# Side-chain edits at a nanobody interface with a DtxR-family repressor

A helical tyrosine, set among aliphatic side chains and several arginines, marked the site examined on the iron (metal) dependent repressor of the DtxR family from Bacteroidota. The binder was a 124-residue nanobody, numbered sequentially rather than by an antibody scheme. All structures and binding effects were computed, and would need confirming by experiment.

Target sequence: MEEKNELTTAEKTYLLKMYRVLATDSKRISTSQMAKLLEVKAPSATDMLKRLAARGLVSYSKYYGCEMTEEGIRIASVISRQLTLTRKFLIQKLDMNEEDSQRIAEKIITLNEPVLFKKIKRALILYKR

Starting nanobody: QVQLVESGGGLVQAGGSLRLSCAASRRTLDSYNIAWFRQAPGKEREFVAKILSDGDTKTYGDSVKGRFTISRDKGKNTVYLQMDSLKPEDTAVYYCAAGSGYRLGNDQSSFKYWGQGTQVTVSS

Modelled complex:
Amino acid sequence: MEEKNELTTAEKTYLLKMYRVLATDSKRISTSQMAKLLEVKAPSATDMLKRLAARGLVSYSKYYGCEMTEEGIRIASVISRQLTLTRKFLIQKLDMNEEDSQRIAEKIITLNEPVLFKKIKRALILYKR
Amino acid sequence: QVQLVESGGGLVQAGGSLRLSCAASRRTLDSYNIAWFRQAPGKEREFVAKILSDGDTKTYGDSVKGRFTISRDKGKNTVYLQMDSLKPEDTAVYYCAAGSGYRLGNDQSSFKYWGQGTQVTVSS
Repeated sequence: MEEKNELTTAEKTYLLKMYRVLATDSKRISTSQMAKLLEVKAPSATDMLKRLAARGLVSYSKYYGCEMTEEGIRIASVISRQLTLTRKFLIQKLDMNEEDSQRIAEKIITLNEPVLFKKIKRALILYKR
Repeated sequence: QVQLVESGGGLVQAGGSLRLSCAASRRTLDSYNIAWFRQAPGKEREFVAKILSDGDTKTYGDSVKGRFTISRDKGKNTVYLQMDSLKPEDTAVYYCAAGSGYRLGNDQSSFKYWGQGTQVTVSS
């Protein structure tokens, strides 16, 4: 049931963080690095990475770390664009400082509400006249 | 098919600045990772900078960190490379490259489409 449905908040967060680290450093990420990045215990990170691997979104190896699959990267790239747009919206339209905008945008992008992101994109295009 | 055109190259004295532009003719660049590479005479093509399709995530080669900045112009479908504090060793032909947003590597094989290049010459 869940494999045919939307990603959970935790799954989206893991994919986004993994994507931005791997895209910046171009290296595999270990389970302990993921646990540290997400501020969770190592067994929790392992369980989530195995779940993402079962979904075909990461390639998990206990000894060599994790990579993202092509499908995992595709999904994470969409989430990452939504984060960028949402952060810009909070700053430019709601006059939010950068620290708060980043923290709040990271929560907002875990919502499974496509209409919100359509409206955010539209609001960023419109100019005051 | 993506056709990439670089511009903004030229001759500049050491310590100067240049801004390179990369534009696509037939498609928007917003779904592509865009990178700059450079090739000096007799050298292999070297990774310079990359901006991901999210418009935010950026990676730089070690030799240019702190001096070069990559950015996107959402409204004009253009990617820029701002090059500051230029050194004679930055002299090269600079190439714009586009790859699928689904590839994360910084090597040449990660990018499918390439421009013709623009010359940057930094004099002493």

Each trial edited the best design so far, called the incumbent, and was compared with it.

## 1. Thr57Ser + Lys58Arg

Thr57Ser + Lys58Arg, in CDR2, was predicted to weaken binding. Binder Thr57 had hydrogen-bonded to target Arg20, while Lys58 only grazed target Thr24. The edits kept the hydroxyl and the positive charge, yet the variant could not be placed reliably, and the contacts did not explain why.

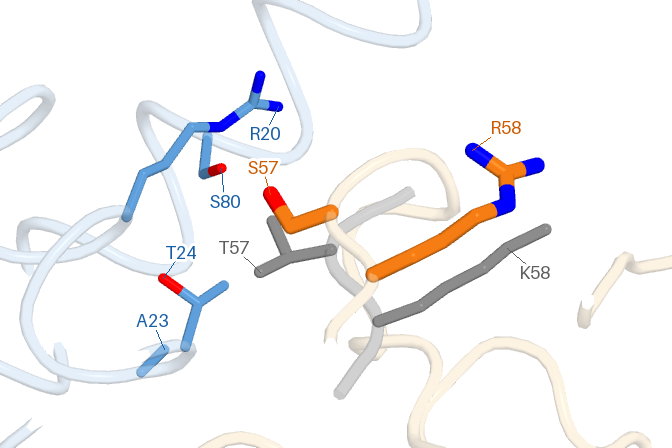
Thr57Ser + Lys58Arg near target Arg20, Ala23 and Thr24, with old side chains gray, new ones orange and target residues blue. Each close-up shows one of several predicted models, with close polar atoms joined by dashes; a bond that most other predictions lack is treated as absent in the text.

## 2. Tyr102Trp + Leu104Ser

With Tyr102Trp + Leu104Ser in CDR3, predicted affinity was much lower. Binder Tyr102 had rested against target Arg74, and Leu104 against target Tyr19, Leu22, Ala23 and Ile73. No dependable pose remained. A small polar serine probably covered that hydrophobic patch poorly, although the bulkier tryptophan may have contributed.

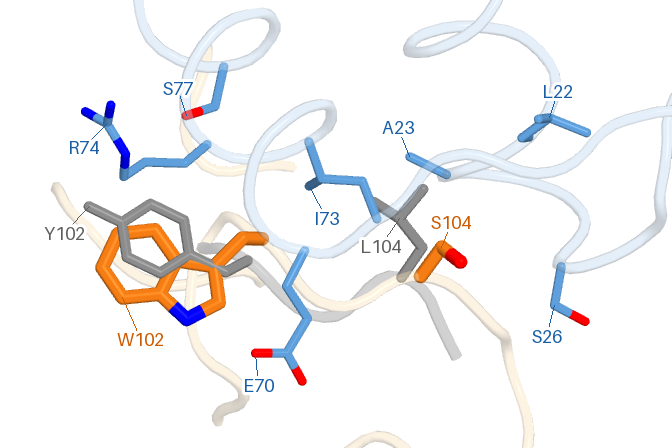
Tyr102Trp + Leu104Ser near target Leu22, Ala23, Ile73 and Arg74.

## 3. Asp54Arg + Thr57Arg + Leu104Val

Asp54Arg + Thr57Arg + Leu104Val was predicted to destabilize the complex severely, leaving its geometry uncertain. Binder Asp54 had formed a salt bridge with target Arg20 and a hydrogen bond with target Ser80. Two new arginines facing a basic surface suggested repulsion, but the shortening at binder position 104 confounded that reading.

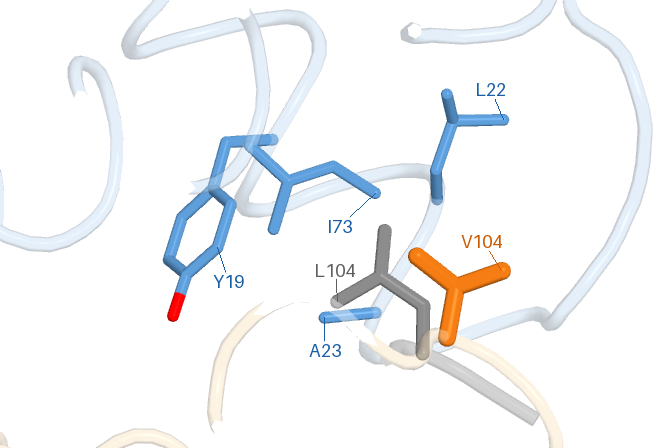
Leu104Val, overlaid on the incumbent's pose, with target Tyr19, Leu22, Ala23 and Ile73.

## 4. Leu52Tyr + Ser53Asp + Thr57Val

The CDR2 edits Leu52Tyr + Ser53Asp + Thr57Val were predicted to weaken binding greatly. Binder Leu52 had lain against target Tyr19 and Ala23, while Ser53 and Thr57 hydrogen-bonded to target Arg81 and Arg20, respectively. Tyrosine may have crowded the leucine's space, but no reliable model emerged to show this.

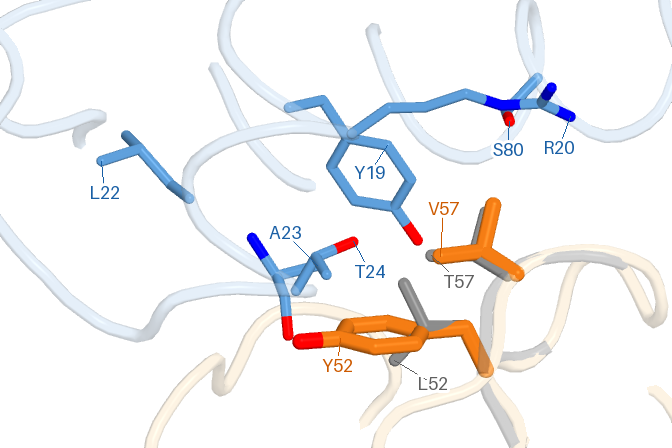
Leu52Tyr + Thr57Val, overlaid on the incumbent's pose, with target Tyr19, Arg20 and Ala23.

## 5. Ser53Trp + Tyr102Phe

Ser53Trp + Tyr102Phe left predicted affinity essentially unchanged and was not retained. Binder Trp53 lay across target Ser77, Val78 and Arg81, with a backbone hydrogen bond to the last. That arginine also gained a salt bridge to binder Asp30, perhaps offset by the approach of positively charged binder Lys76. Phe102 still met target Arg74, suggesting that this contact needed no hydroxyl.

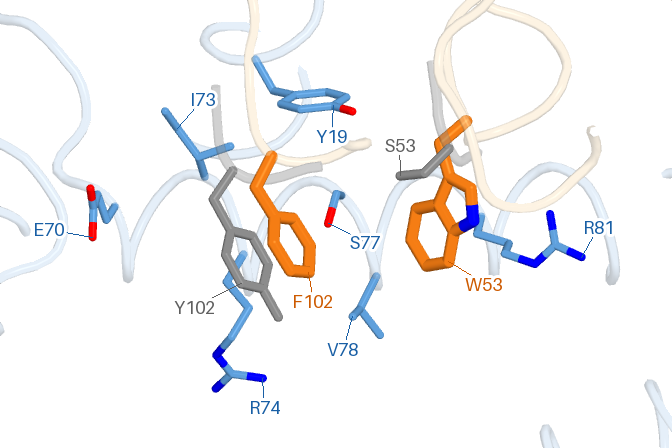
Ser53Trp + Tyr102Phe near target Arg74, Ser77, Val78 and Arg81.

## 6. Thr57Val + Leu104Val

Thr57Val + Leu104Val gave far lower predicted affinity and no trustworthy pose. The first edit removed the hydroxyl facing target Arg20, and the second shortened the binder's reach toward target Leu22 and Ile73. Poorer packing was a plausible cause, though neither edit was tested alone.

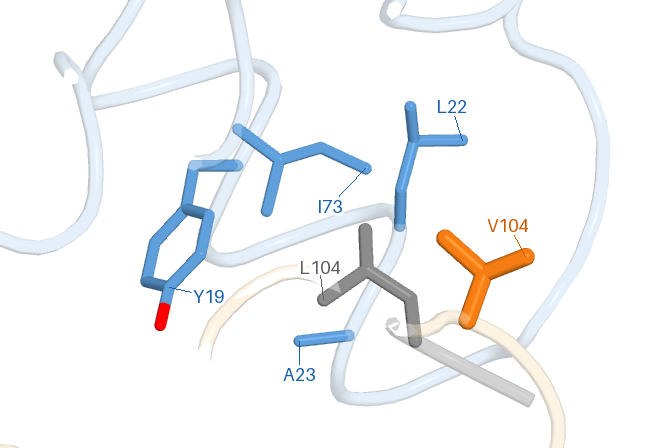
Leu104Val, superimposed on the incumbent's pose, beside target Tyr19, Leu22, Ala23 and Ile73.

## 7. Leu52Tyr + Ser53Gly + Thr57Tyr

Leu52Tyr + Ser53Gly + Thr57Tyr was predicted to destabilize the complex strongly, and the new contacts could not be resolved. Two large rings replaced residues facing target Tyr19, Arg20 and Ala23, while glycine removed the side chain beside target Arg81. Crowding or a more flexible CDR2 could have been responsible.

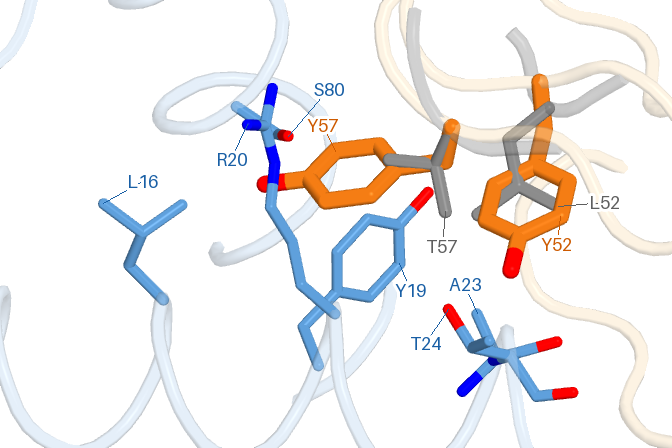
Leu52Tyr + Thr57Tyr, overlaid on the incumbent's pose, with target Tyr19, Arg20 and Ala23.

## 8. Lys50Tyr + Thr59Leu + Tyr102Trp

For Lys50Tyr + Thr59Leu + Tyr102Trp, predicted affinity was much lower. Binder Lys50 had skimmed target Ala23, and Thr59 had leaned on target Thr24. The variant found no well-defined placement. It shared Trp102 with trial 2, casting suspicion on the larger ring near target Arg74 without clearing the CDR2 edits.

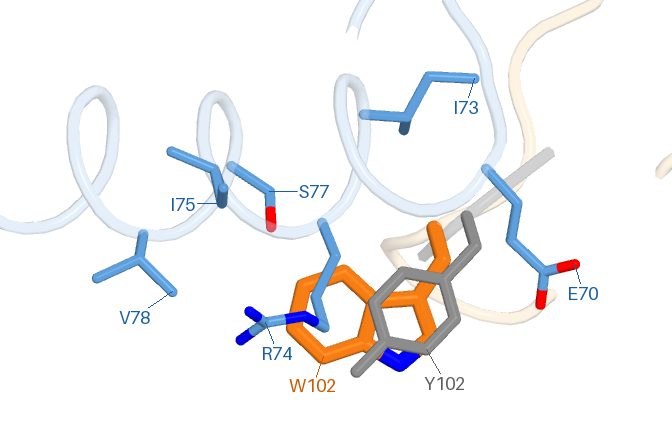
Tyr102Trp near target Glu70, Ile73, Arg74 and Ser77.

## 9. Asp54Thr + Asp56Ser

Asp54Thr + Asp56Ser was predicted to weaken binding sharply, with no credible pose. Both binder aspartates had formed salt bridges with target Arg20, and Asp56 another with target Arg87. The cost may have come from losing both charges or from disturbing the hydrogen bonds to target Ser80 and Thr84.

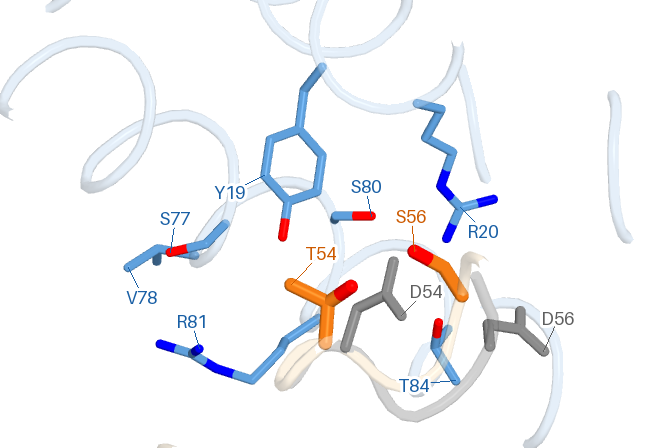
Asp54Thr + Asp56Ser, overlaid on the incumbent's pose, with target Arg20, Ser80, Arg81 and Thr84.

## 10. Asp56Ala + Gly101Pro

Asp56Ala + Gly101Pro made little difference to predicted affinity, so the incumbent stayed. Binder Ala56 gave up the salt bridges and only brushed target Arg20 and Thr84. In CDR3, Pro101 made marginal contact with target Ile73, as glycine had. Unless proline compensated, the charge at 56 was dispensable, pointing toward Asp54 as the greater loss in trial 9.

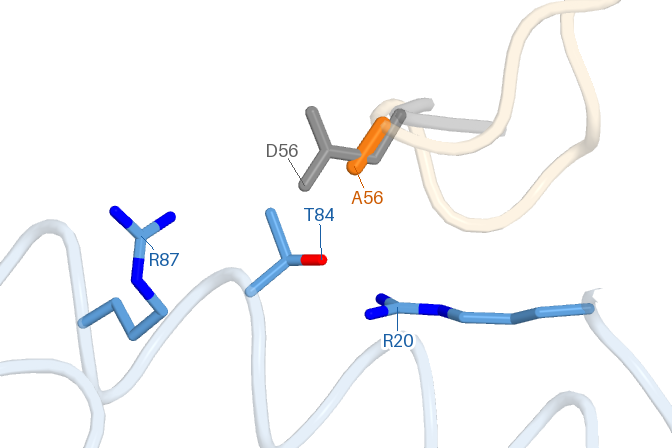
Asp56Ala near target Arg20, Thr84 and Arg87.

## 11. Asp56Tyr + Thr57Glu + Tyr102Asp

Asp56Tyr + Thr57Glu + Tyr102Asp was predicted to destabilize the complex greatly. Acids replaced binder residues that had contacted target Arg20 and Arg74, yet no convincing interface formed. Opposite charges apparently did not suffice, perhaps because binder position 102 lost its aromatic surface.

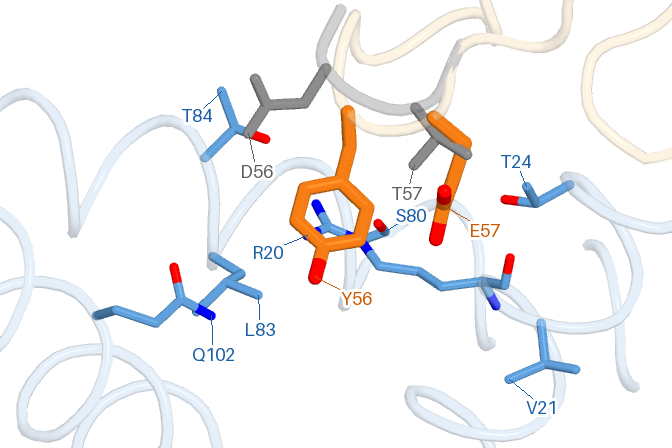
Asp56Tyr + Thr57Glu, overlaid on the incumbent's pose, with target Arg20, Ser80 and Thr84.

## 12. Asp56Phe + Thr57Ile

Asp56Phe + Thr57Ile was predicted to strengthen binding and became the incumbent. Binder Phe56 exchanged salt bridges for packing against target Arg81 and Thr84. Ile57 traded the hydrogen bond to target Arg20 for contact with target Tyr19.

Binder Asp54 lost its salt bridge, its packing against target Ser80 and its backbone bond to target Thr84, but gained a hydrogen bond to target Tyr19. Binder Tyr102 also reached target Ile73. Burial of nonpolar surface plausibly outweighed the lost polar contacts, though neither edit could be credited separately.

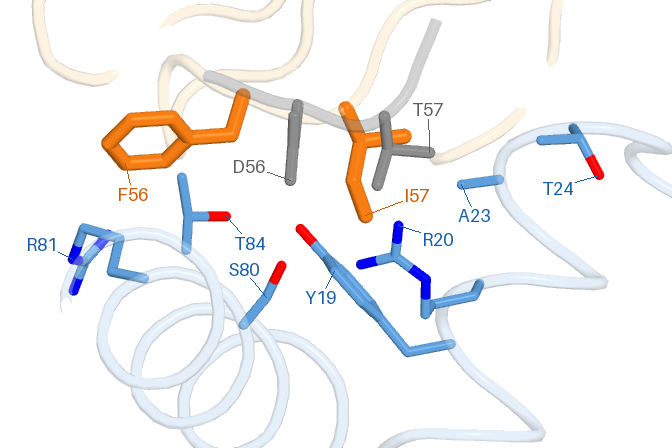
Asp56Phe + Thr57Ile near target Tyr19, Arg20, Arg81 and Thr84.

## 13. Asn33Thr + Ser53Pro

Adding Asn33Thr + Ser53Pro made predicted affinity far lower and the pose indeterminate. Neither binder residue had touched the target consistently in the incumbent, so contacts offered no explanation. A change in the shape of CDR1 or CDR2 was one possibility.

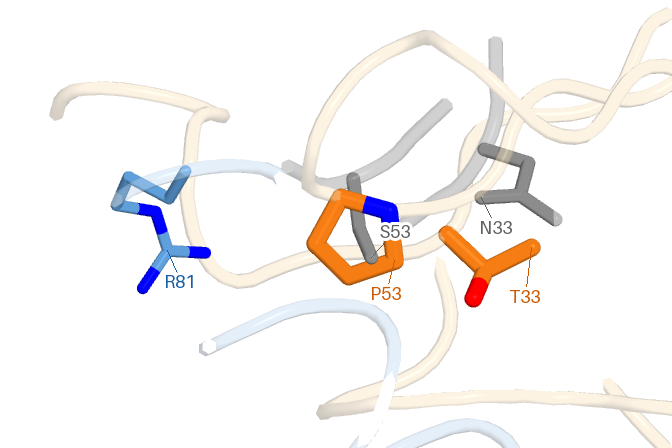
Asn33Thr + Ser53Pro with target Arg81.

## 14. Ser53Pro + Gly99Pro + Gln108Glu

Ser53Pro + Gly99Pro + Gln108Glu was predicted to stabilize the complex greatly, and all three edits were carried forward. Binder Pro53 now sat against target Tyr19, whereas CDR3 positions 99 and 108 still made no persistent contact.

The nanobody shifted on the target. In CDR1, Arg27 gained a salt bridge with target Glu70, and Ser31 met target Glu70 and Ile73. Binder Tyr102 left target Glu70 and Arg74, and Thr59 stopped packing against target Thr24. The prolines may have stiffened the loops in a favorable shape. Comparison with trial 13 suggested that either Asn33Thr had been harmful or Pro53 depended on its companion edits.

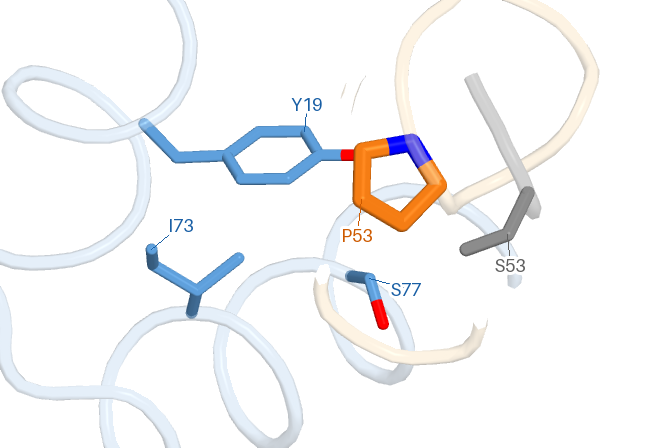
Ser53Pro near target Tyr19, Ile73 and Ser77.

## 15. Gly101Lys + Gly105Ser

Gly101Lys + Gly105Ser, in CDR3, was predicted to weaken binding and was discarded. Binder Lys101 found no stable partner where glycine had grazed target Ile73. Ser105 kept the main-chain hydrogen bond to target Ser26, and both it and binder Asn106 gained hydrogen bonds to target Asp25.

However, binder Asp107 came close to that same acid. Binder Ser31 also lost target Ile73, and the hydrogen bonds from Asp54 to target Tyr19 and from Tyr102 to the backbone of target Met18 disappeared. Repulsion and these losses probably outweighed the new bonds.

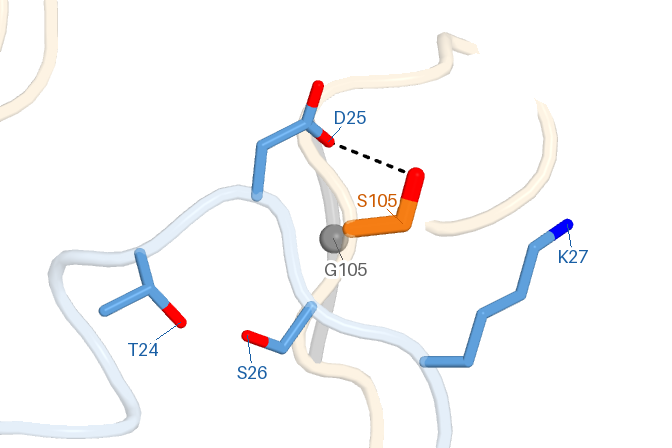
Gly105Ser near target Thr24, Asp25, Ser26 and Lys27.

## The resulting design and what the predictions favored

The best design came from trial 14 and carried Ser53Pro + Asp56Phe + Thr57Ile + Gly99Pro + Gln108Glu. Its predicted affinity was far higher than the starting nanobody's, and its interface was modelled with confidence.

Final nanobody: QVQLVESGGGLVQAGGSLRLSCAASRRTLDSYNIAWFRQAPGKEREFVAKILPDGFIKTYGDSVKGRFTISRDKGKNTVYLQMDSLKPEDTAVYYCAAPSGYRLGNDESSFKYWGQGTQVTVSS

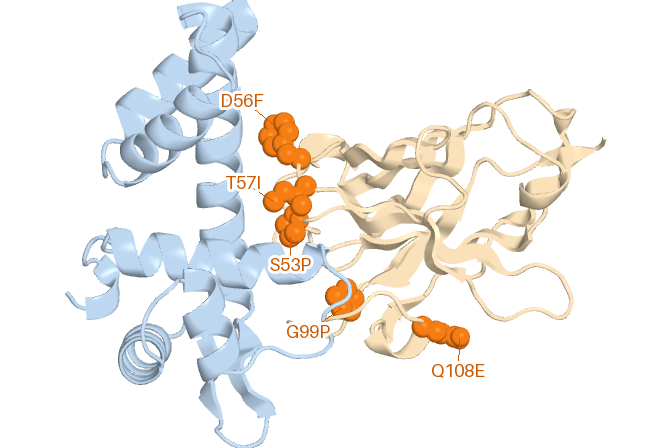
The final complex, with the target pale blue, the binder pale orange and side chains that differ from the start as orange spheres.

The predictions favored nonpolar coverage around target Tyr19 and Leu22. Binder Leu52 contacted both, compact Pro53 met the tyrosine, and aromatic Phe56 covered target Arg81, Thr84 and Leu85. In CDR3, Tyr102 lay against target Met18, Leu22, Glu67, Met68 and Ile73, while Leu104 reached target Val21, Leu22 and the Lys27–Ile29 loop.

Polar contacts complemented this packing. Binder Asp54 hydrogen-bonded to target Tyr19 and Ser80, and binder Lys50, Thr59 and Gly105 bonded to the target's backbone. Binder Arg27, Arg103 and Asp107 paired with target Glu70, Glu67 and Lys27, respectively.

On the evidence of these combined edits, the predictions favored a binder with leucines at 52 and 104, aspartate at 54, hydrophobic residues at 56 and 57, a single aromatic ring at 102, and prolines at 53 and 99 alongside Glu108. They disfavored variants that shortened Leu104, put tyrosine at 52, replaced Asp54, put tryptophan or aspartate at 102, or brought an acid close to target Asp25.